Scientist: The target is HpaR, the homoprotocatechuate degradation operon regulator from Nocardia: MTKHSAADMPTTPPALVYLLAQSNSAKLTDFFVEQGMADLLPRHALQLFPLLLGGGLRASDLAARLGVSRQAAAQVVGTLERAGYITRVDDPGDGRAKLVCLTARGRAATRVLGTSMRALERDWEKRLGRERMADLREMLTLLSRPDR

The starting design is a 94-residue minibinder: GKIKITAKEVEKYLDKLLKKADKVSDDIDKVFDIAQDTLIKINKDIKDNEEALDQHQEANQILFNFGLSGAEDAFEKFKKKIEKAFDKLAKIIE

The two are predicted to dock like this:
């Protein structure tokens, strides 16, 4: 008797979504490497760039919106700052406060993330076809809404 | 109060965004850039106003989601959502 691999075992759609997210993260990493951004973890970009896209935030506001401690936020900010995607600047409205802002490289990485996501979407559409892709988008949108 | 930007100035930024948005097929990157620049200008003056900051972050999310899609068929949905977000922000600033 041949044993089934883990890939052959049936599992729930929520577990499949988790596994798909991990596969997407690996592909996003490959796209970042191709663009000279090997030092950028996709999860950090996905977490922080939406918050900083429209301008800088005080570190306390950033931590609150991430739903983490100020220390945890500072660790991620520090990593991205050392890699050159984020910087701290003086708050013009409060000379003693610092704002966490995207750099020019951080803004460029936001564009690379967008391009990478669109490439993944094209790959999914090629594998599923237009009709199934449209259905999938609708189903994922419905599942992503808060309780009704 | 502490907010230097007025509701009238937010409306001016909204008009600039909507005028550029009429060119989506030619210039998706420019639409994104103008929306981003507008949010950056508003951000400078709202950080002590929690309600304004919340609405600004909603608009940031709308712009980010558009950047991920980038497709022409997503443009009309983006335009409607970002217009509503800027209108709410203008009312909060008043």
């Amino acid at each position: 008797m041949t044993k089934h691999s883990a890939a052959d075992m049936p599992t729930t759609p929520p577990a499949l979504v988790y596994l798909l997210a991990q596969s997407n993260s690996a592909k996003l990493t490959d796209f970042f490497v191709e663009q000279g951004m090997a030092d950028l973890l996709p999860r950090h970009a996905l977490q922080l760039f939406p918050l900083l896209l429209g301008g800088g935030l005080r570190a306390s506001d950033l931590a609150a919106r991430l739903g983490v401690s100020r220390q945890a936020a500072a660790q991620v900010v520090g990593t991205l700052e050392r890699a050159g995607y984020i910087t701290r600047v003086d708050d013009p409205g409060d000379g003693r406060a610092k704002l966490v802002c995207l750099t020019a490289r951080g803004r460029a990485a936001t564009r690379v993330l967008g391009t990478s996501m669109r490439a993944l979407e094209r790959d999914w559409e090629k594998r599923l076809g237009r009709e199934r892709m449209a259905d999938l988008r609708e189903m994922l949108t419905l599942l992503s809404r808060p309780d009704r | 109060g502490k907010i230097k930007i007025t509701a009238k100035e937010v409306e001016k930024y909204l008009d600039k965004l909507l005028k550029k948005a009429d060119k989506v097929s030619d210039d998706i990157d420019k639409v994104f850039d103008i929306a981003q620049d507008t949010l950056i200008k508003i951000n400078k003056d709202i950080k002590d106003n929690e309600e304004a900051l919340d609405q600004h972050q909603e608009a940031n999310q709308i712009l980010f989601n558009f950047g991920l899609s980038g497709a022409e068929d997503a443009f009309e949905k983006f335009k409607k959502k970002i217009e509503k977000a800027f209108d709410k922000l203008a009312k909060i600033i008043e």

Where do they meet?

Colleague: The binder's second and third helices lie against the target's L53 and the G54–G56 loop beside it. Nearby are a hydrophobic patch, including L46, P50, L113 and M117, and the charged R58, R65, D91 and R111. All structures and binding changes here are computed, not measured.

Scientist: How does the mutant with binder edits K44→P and A71→E fare against the starting design?

Colleague: Far worse, in the prediction. Neither K44 in helix 2 nor A71 in a loop has a steady target contact, yet the mutant cannot be placed reliably. Proline may distort the helix, but this pair doesn't separate the edits.

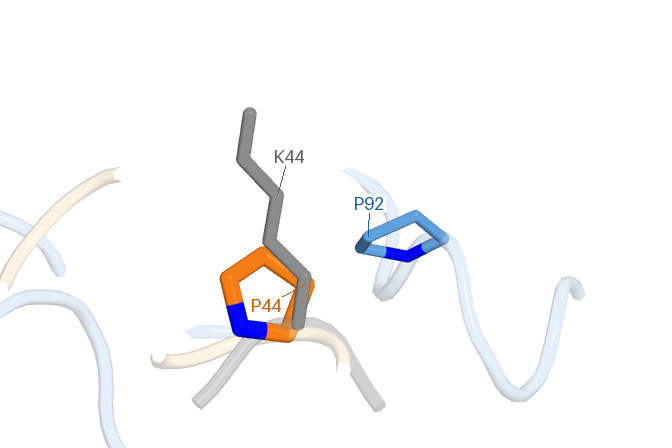
K44→P near target P92, with the old side chain gray, the new one orange and target residues blue. Dashes in these pictures mark polar contacts in a single prediction; some don't hold up in repeat predictions, and the text doesn't count them.

Scientist: Say whether N43→Q raises predicted binding.

Colleague: It doesn't; it lowers it sharply. N43, in helix 2, rests on target G55 and hydrogen-bonds to the G56 backbone. Glutamine keeps the amide and adds one carbon, but the docking becomes uncertain. The contacts don't explain so large a loss.

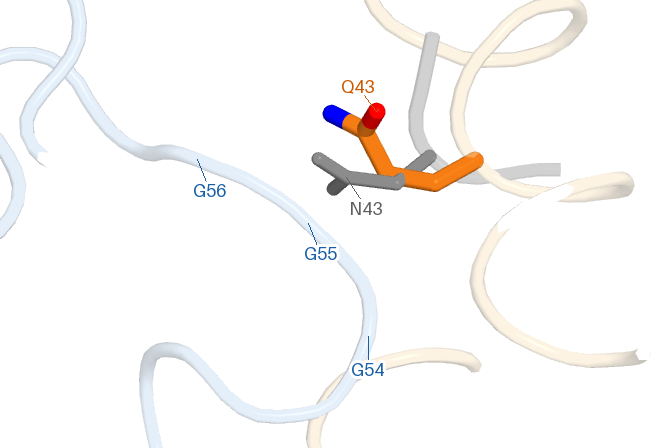
N43→Q with target G54, G55 and G56.

Scientist: How would you classify I40→Y with S69→D?

Colleague: Strongly affinity-reducing, as modelled. I40 lies against target G54, with a hydrogen bond between their backbones, while loop residue S69 only grazes target R118. No dependable arrangement emerges for the mutant. Tyrosine might crowd the glycine loop, though the aspartate could also matter.

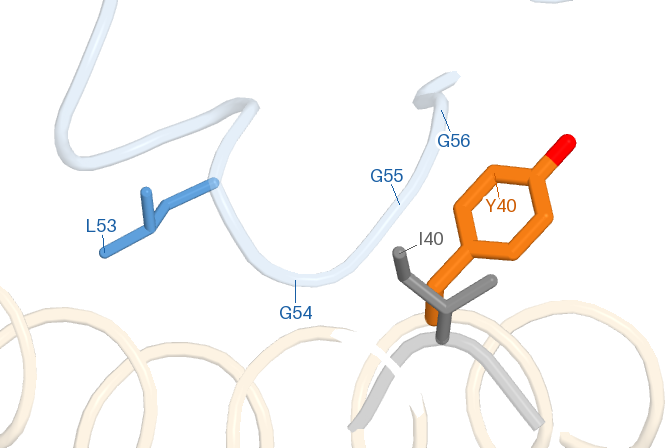
I40→Y overlaid on the earlier pose, with target L53 through G56.

Scientist: Is the mutant with N43→F and L68→Y a stronger or weaker binder than the running best?

Colleague: Much weaker, by prediction, with no clear binding mode. Phenylalanine cannot make N43's side-chain hydrogen bond, and tyrosine brings a bulky, polar-tipped ring to where L68 of helix 3 meets target L113 and M117. Either could be costly.

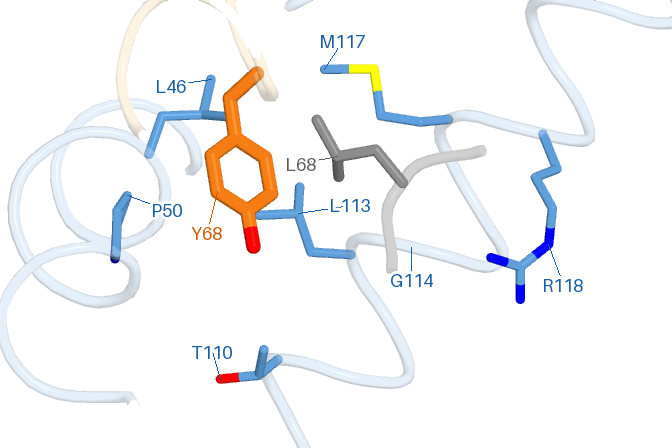
L68→Y overlaid on the earlier pose, near target L113, G114 and M117.

Scientist: Do N60→E and L63→N weaken the interaction?

Colleague: Yes, they are expected to weaken it greatly. In helix 3, N60 skims target P50, L51, L53 and G54, and L63 leans on L53. The mutant's position is unresolved; perhaps a charge and a polar amide together suit this nonpolar surface poorly.

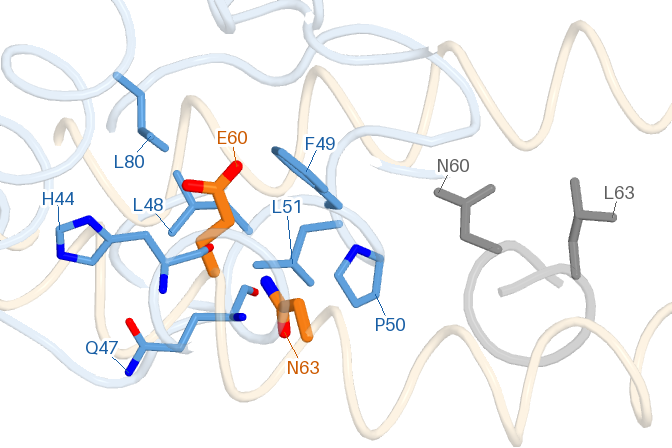
N60→E and L63→N overlaid on the earlier pose, near target F49, P50 and L51.

Scientist: Should L39→H be considered a gain-of-binding mutant?

Colleague: No, it loses much of its predicted binding. L39 sits in helix 2 against target G54, and with histidine there the complex is uncertain. A more polar side chain may fit less well between the helix and that loop.

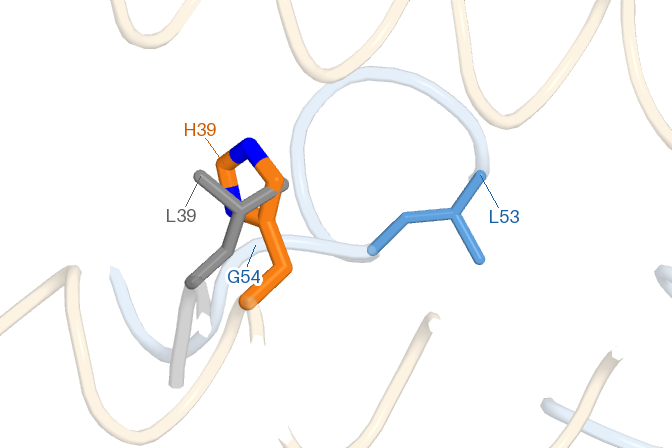
L39→H with target L53 and G54.

Scientist: How does Q36→S fare?

Colleague: It is predicted to fare far worse. From helix 2, Q36 both touches target L53 and hydrogen-bonds to its backbone. Serine is probably too short to do either, and no convincing fit is found.

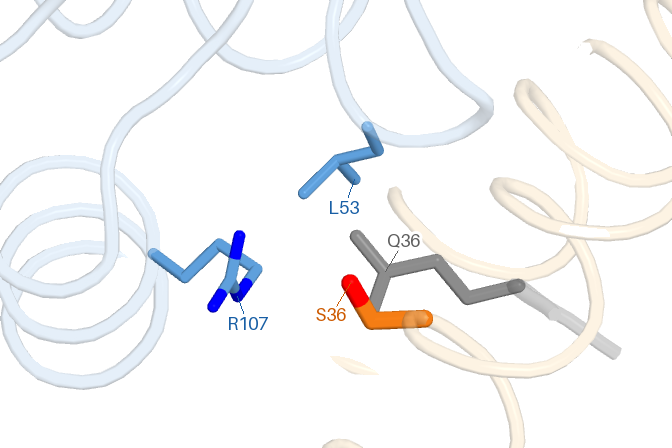
Q36→S with target L53 and R107.

Scientist: Does Q36→E raise binding?

Colleague: It doesn't; computed binding falls steeply, without a trustworthy placement. Glutamate has glutamine's reach but lacks its hydrogen-bond donor. Together with serine, this suggests that the target's L53 backbone needs a donor held at the right distance.

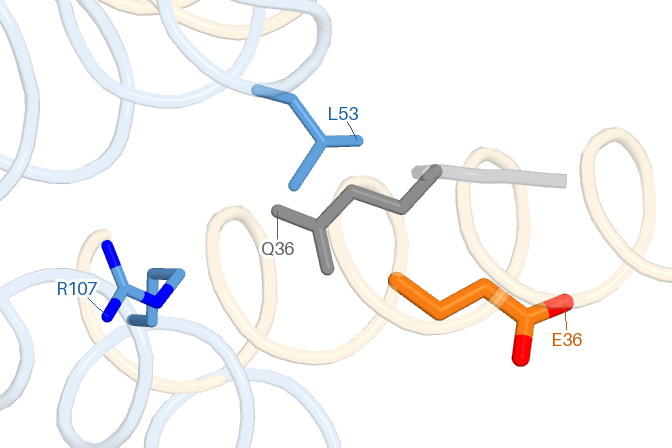
Q36→E overlaid on the earlier pose, with target L53 and R107.

Scientist: Classify the mutant with L39→N and N60→H.

Colleague: Affinity-reducing by a wide predicted margin, and its docking is unsettled. L39's contact with target G54 again goes to a more polar residue, while a ring replaces N60 at the edge of the same loop. Their shares of the loss are unknown. The starting design remains the running best.

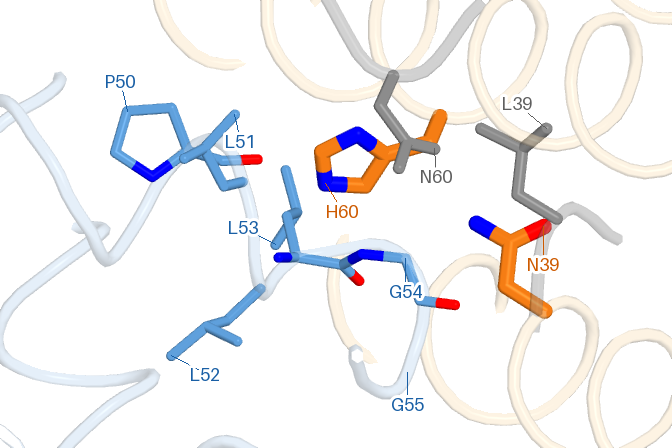
L39→N and N60→H with target P50 through G55.

Scientist: Is N43→Q with A71→E stronger or weaker than the running best?

Colleague: Stronger, as predicted, so both edits carry forward. Q43 keeps asparagine's contact with target G55 and its bond to the G56 backbone. Where A71 had no steady partner, E71 lies against target R137 and forms a salt bridge. Binder N60 also settles onto target L53. Less favorably, binder D48 nears the like-charged target D91, and binder F32, L39 and K47 lose their packing against L53, G54 and L99, respectively.

N43→Q alone does badly, so adding E71 makes the difference in this background, plausibly through the salt bridge. Yet E71 does not rescue the mutant containing K44→P, and it is never tried alone.

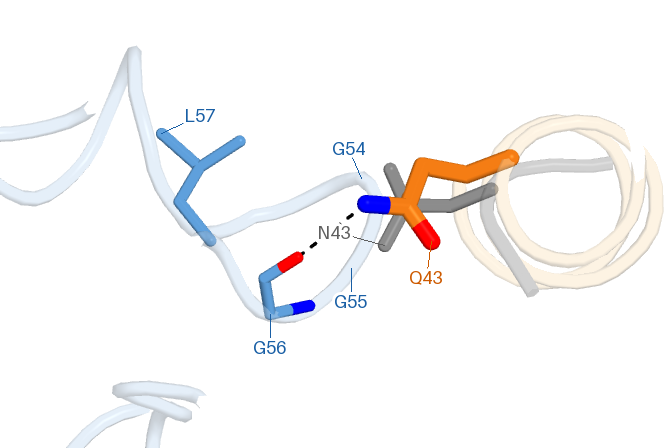
N43→Q with target G54 through L57.

Scientist: On that new running best, do Q36→N and L63→R weaken the interaction?

Colleague: Yes, severely in the model, leaving no reliable pose. Q36 now touches and hydrogen-bonds to target R107 as well as L53, and asparagine may fall short of both. Arginine replaces L63's nonpolar contact with L53 with a charged side chain. Neither edit can be singled out.

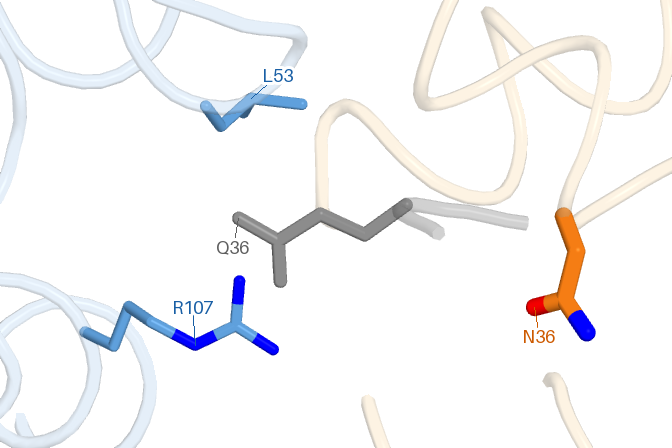
Q36→N overlaid on the earlier pose, with target L53 and R107.

Scientist: Does E50→D count as a gain of binding?

Colleague: No, the predicted loss is large. E50 in helix 3 only brushes target R65, and the shorter aspartate has no steady contact. Elsewhere, target R107 loses its hydrogen bond with binder Q36 and its salt bridge with binder D37. N60 leaves target L53, and E71 approaches the like-charged target E121. These shifts may account for the loss, though why this edit causes them is unclear.

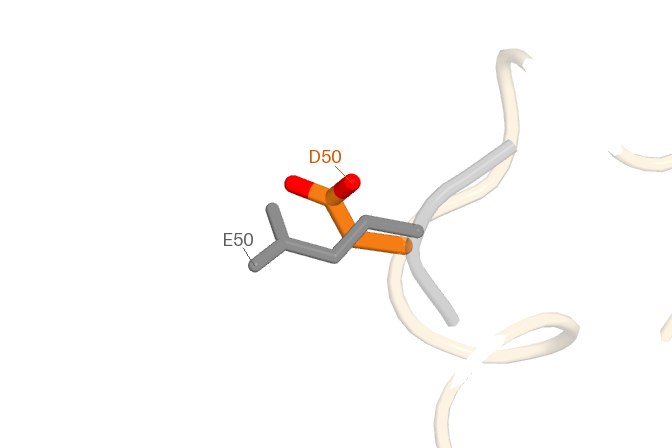
E50→D with the old binder overlaid on the new pose and no target residue near enough to draw.

Scientist: How does N60→D compare with the running best?

Colleague: It fares far worse computationally, with no well-defined complex. N60 rests on target L53. Aspartate is almost the same size, so the likely trouble is losing the neutral amide and putting a charge beside a leucine and backbone carbonyls.

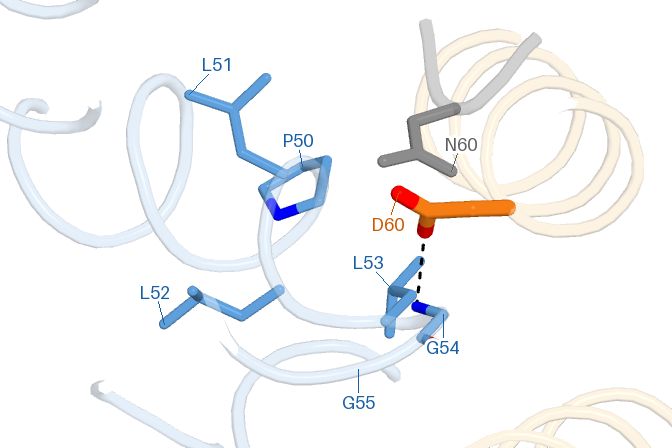
N60→D with target P50 through G55.

Scientist: Say whether F32→M with F64→Y raises binding.

Colleague: It doesn't; the prediction drops heavily and the docking is in doubt. F32 in helix 2 now touches target T110, while F64 in helix 3 nestles among target L46, P50, L53 and L113. A hydroxyl may be hard to bury there, but losing the F32 ring could contribute too.

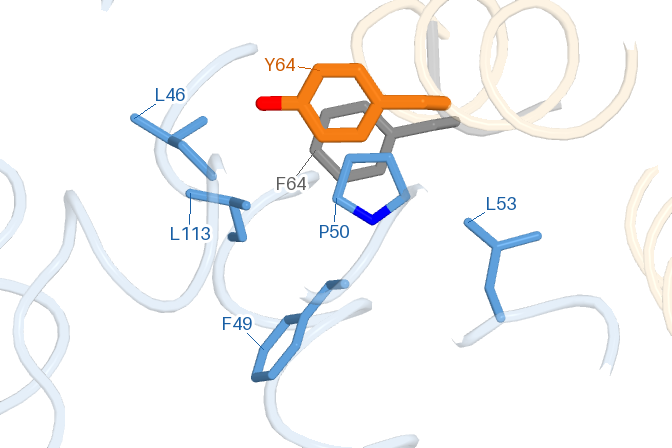
F64→Y overlaid on the earlier pose, with target L46, F49, P50, L53 and L113.

Scientist: And how would you classify I28→R?

Colleague: Affinity-enhancing in the prediction, so it is kept. I28 in helix 2 lies against target R118, and arginine preserves that packing while bringing two positive charges close. Arginines can stack despite their charge, but the contacts don't really explain the gain.

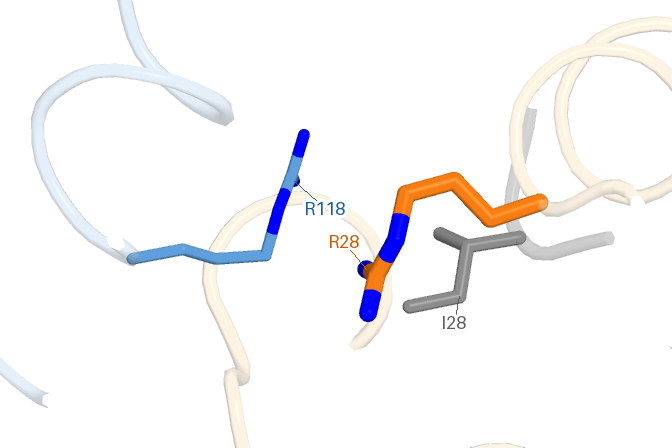
I28→R with target R118.

Scientist: Which design is best overall?

Colleague: The one carrying I28→R, N43→Q and A71→E, which has a confidently modelled interface and is predicted to bind far better than the start: GKIKITAKEVEKYLDKLLKKADKVSDDRDKVFDIAQDTLIKIQKDIKDNEEALDQHQEANQILFNFGLSGEEDAFEKFKKKIEKAFDKLAKIIE

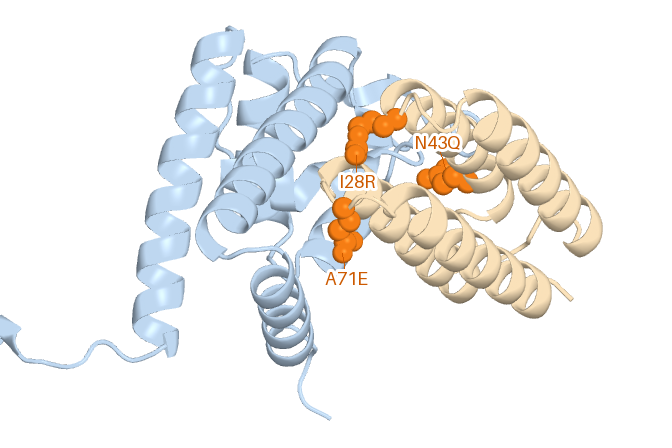
The final complex, with the target pale blue, the binder pale orange and side chains differing from the start as orange spheres.

Scientist: What does this target want from a binder?

Colleague: The predictions favor nonpolar side chains on its hydrophobic patch: binder F64 among L46, P50, L53 and L113, L63 on L53, and L68 on L113 and M117. Along the target's L51–G56 stretch they favor neutral amides, with binder Q36, Q43 and Q57 bonding to the backbone and N60 against L53, while I40 and H56 cover G54.

Around that core, binder D33, D48, D54, E71 and E72 pair with target R111, R58, R65, R137 and R130, respectively, and binder K47 pairs with target D91. Binder R28 is favored beside target R118, for uncertain reasons.

The predictions argue against shortening or charging Q36, making position 60 acidic, putting histidine at 39 or shortening E50. More tentatively, since those edits come in pairs, they discourage polar groups at 63, 64 and 68. And they favor Q43 only in company with E71.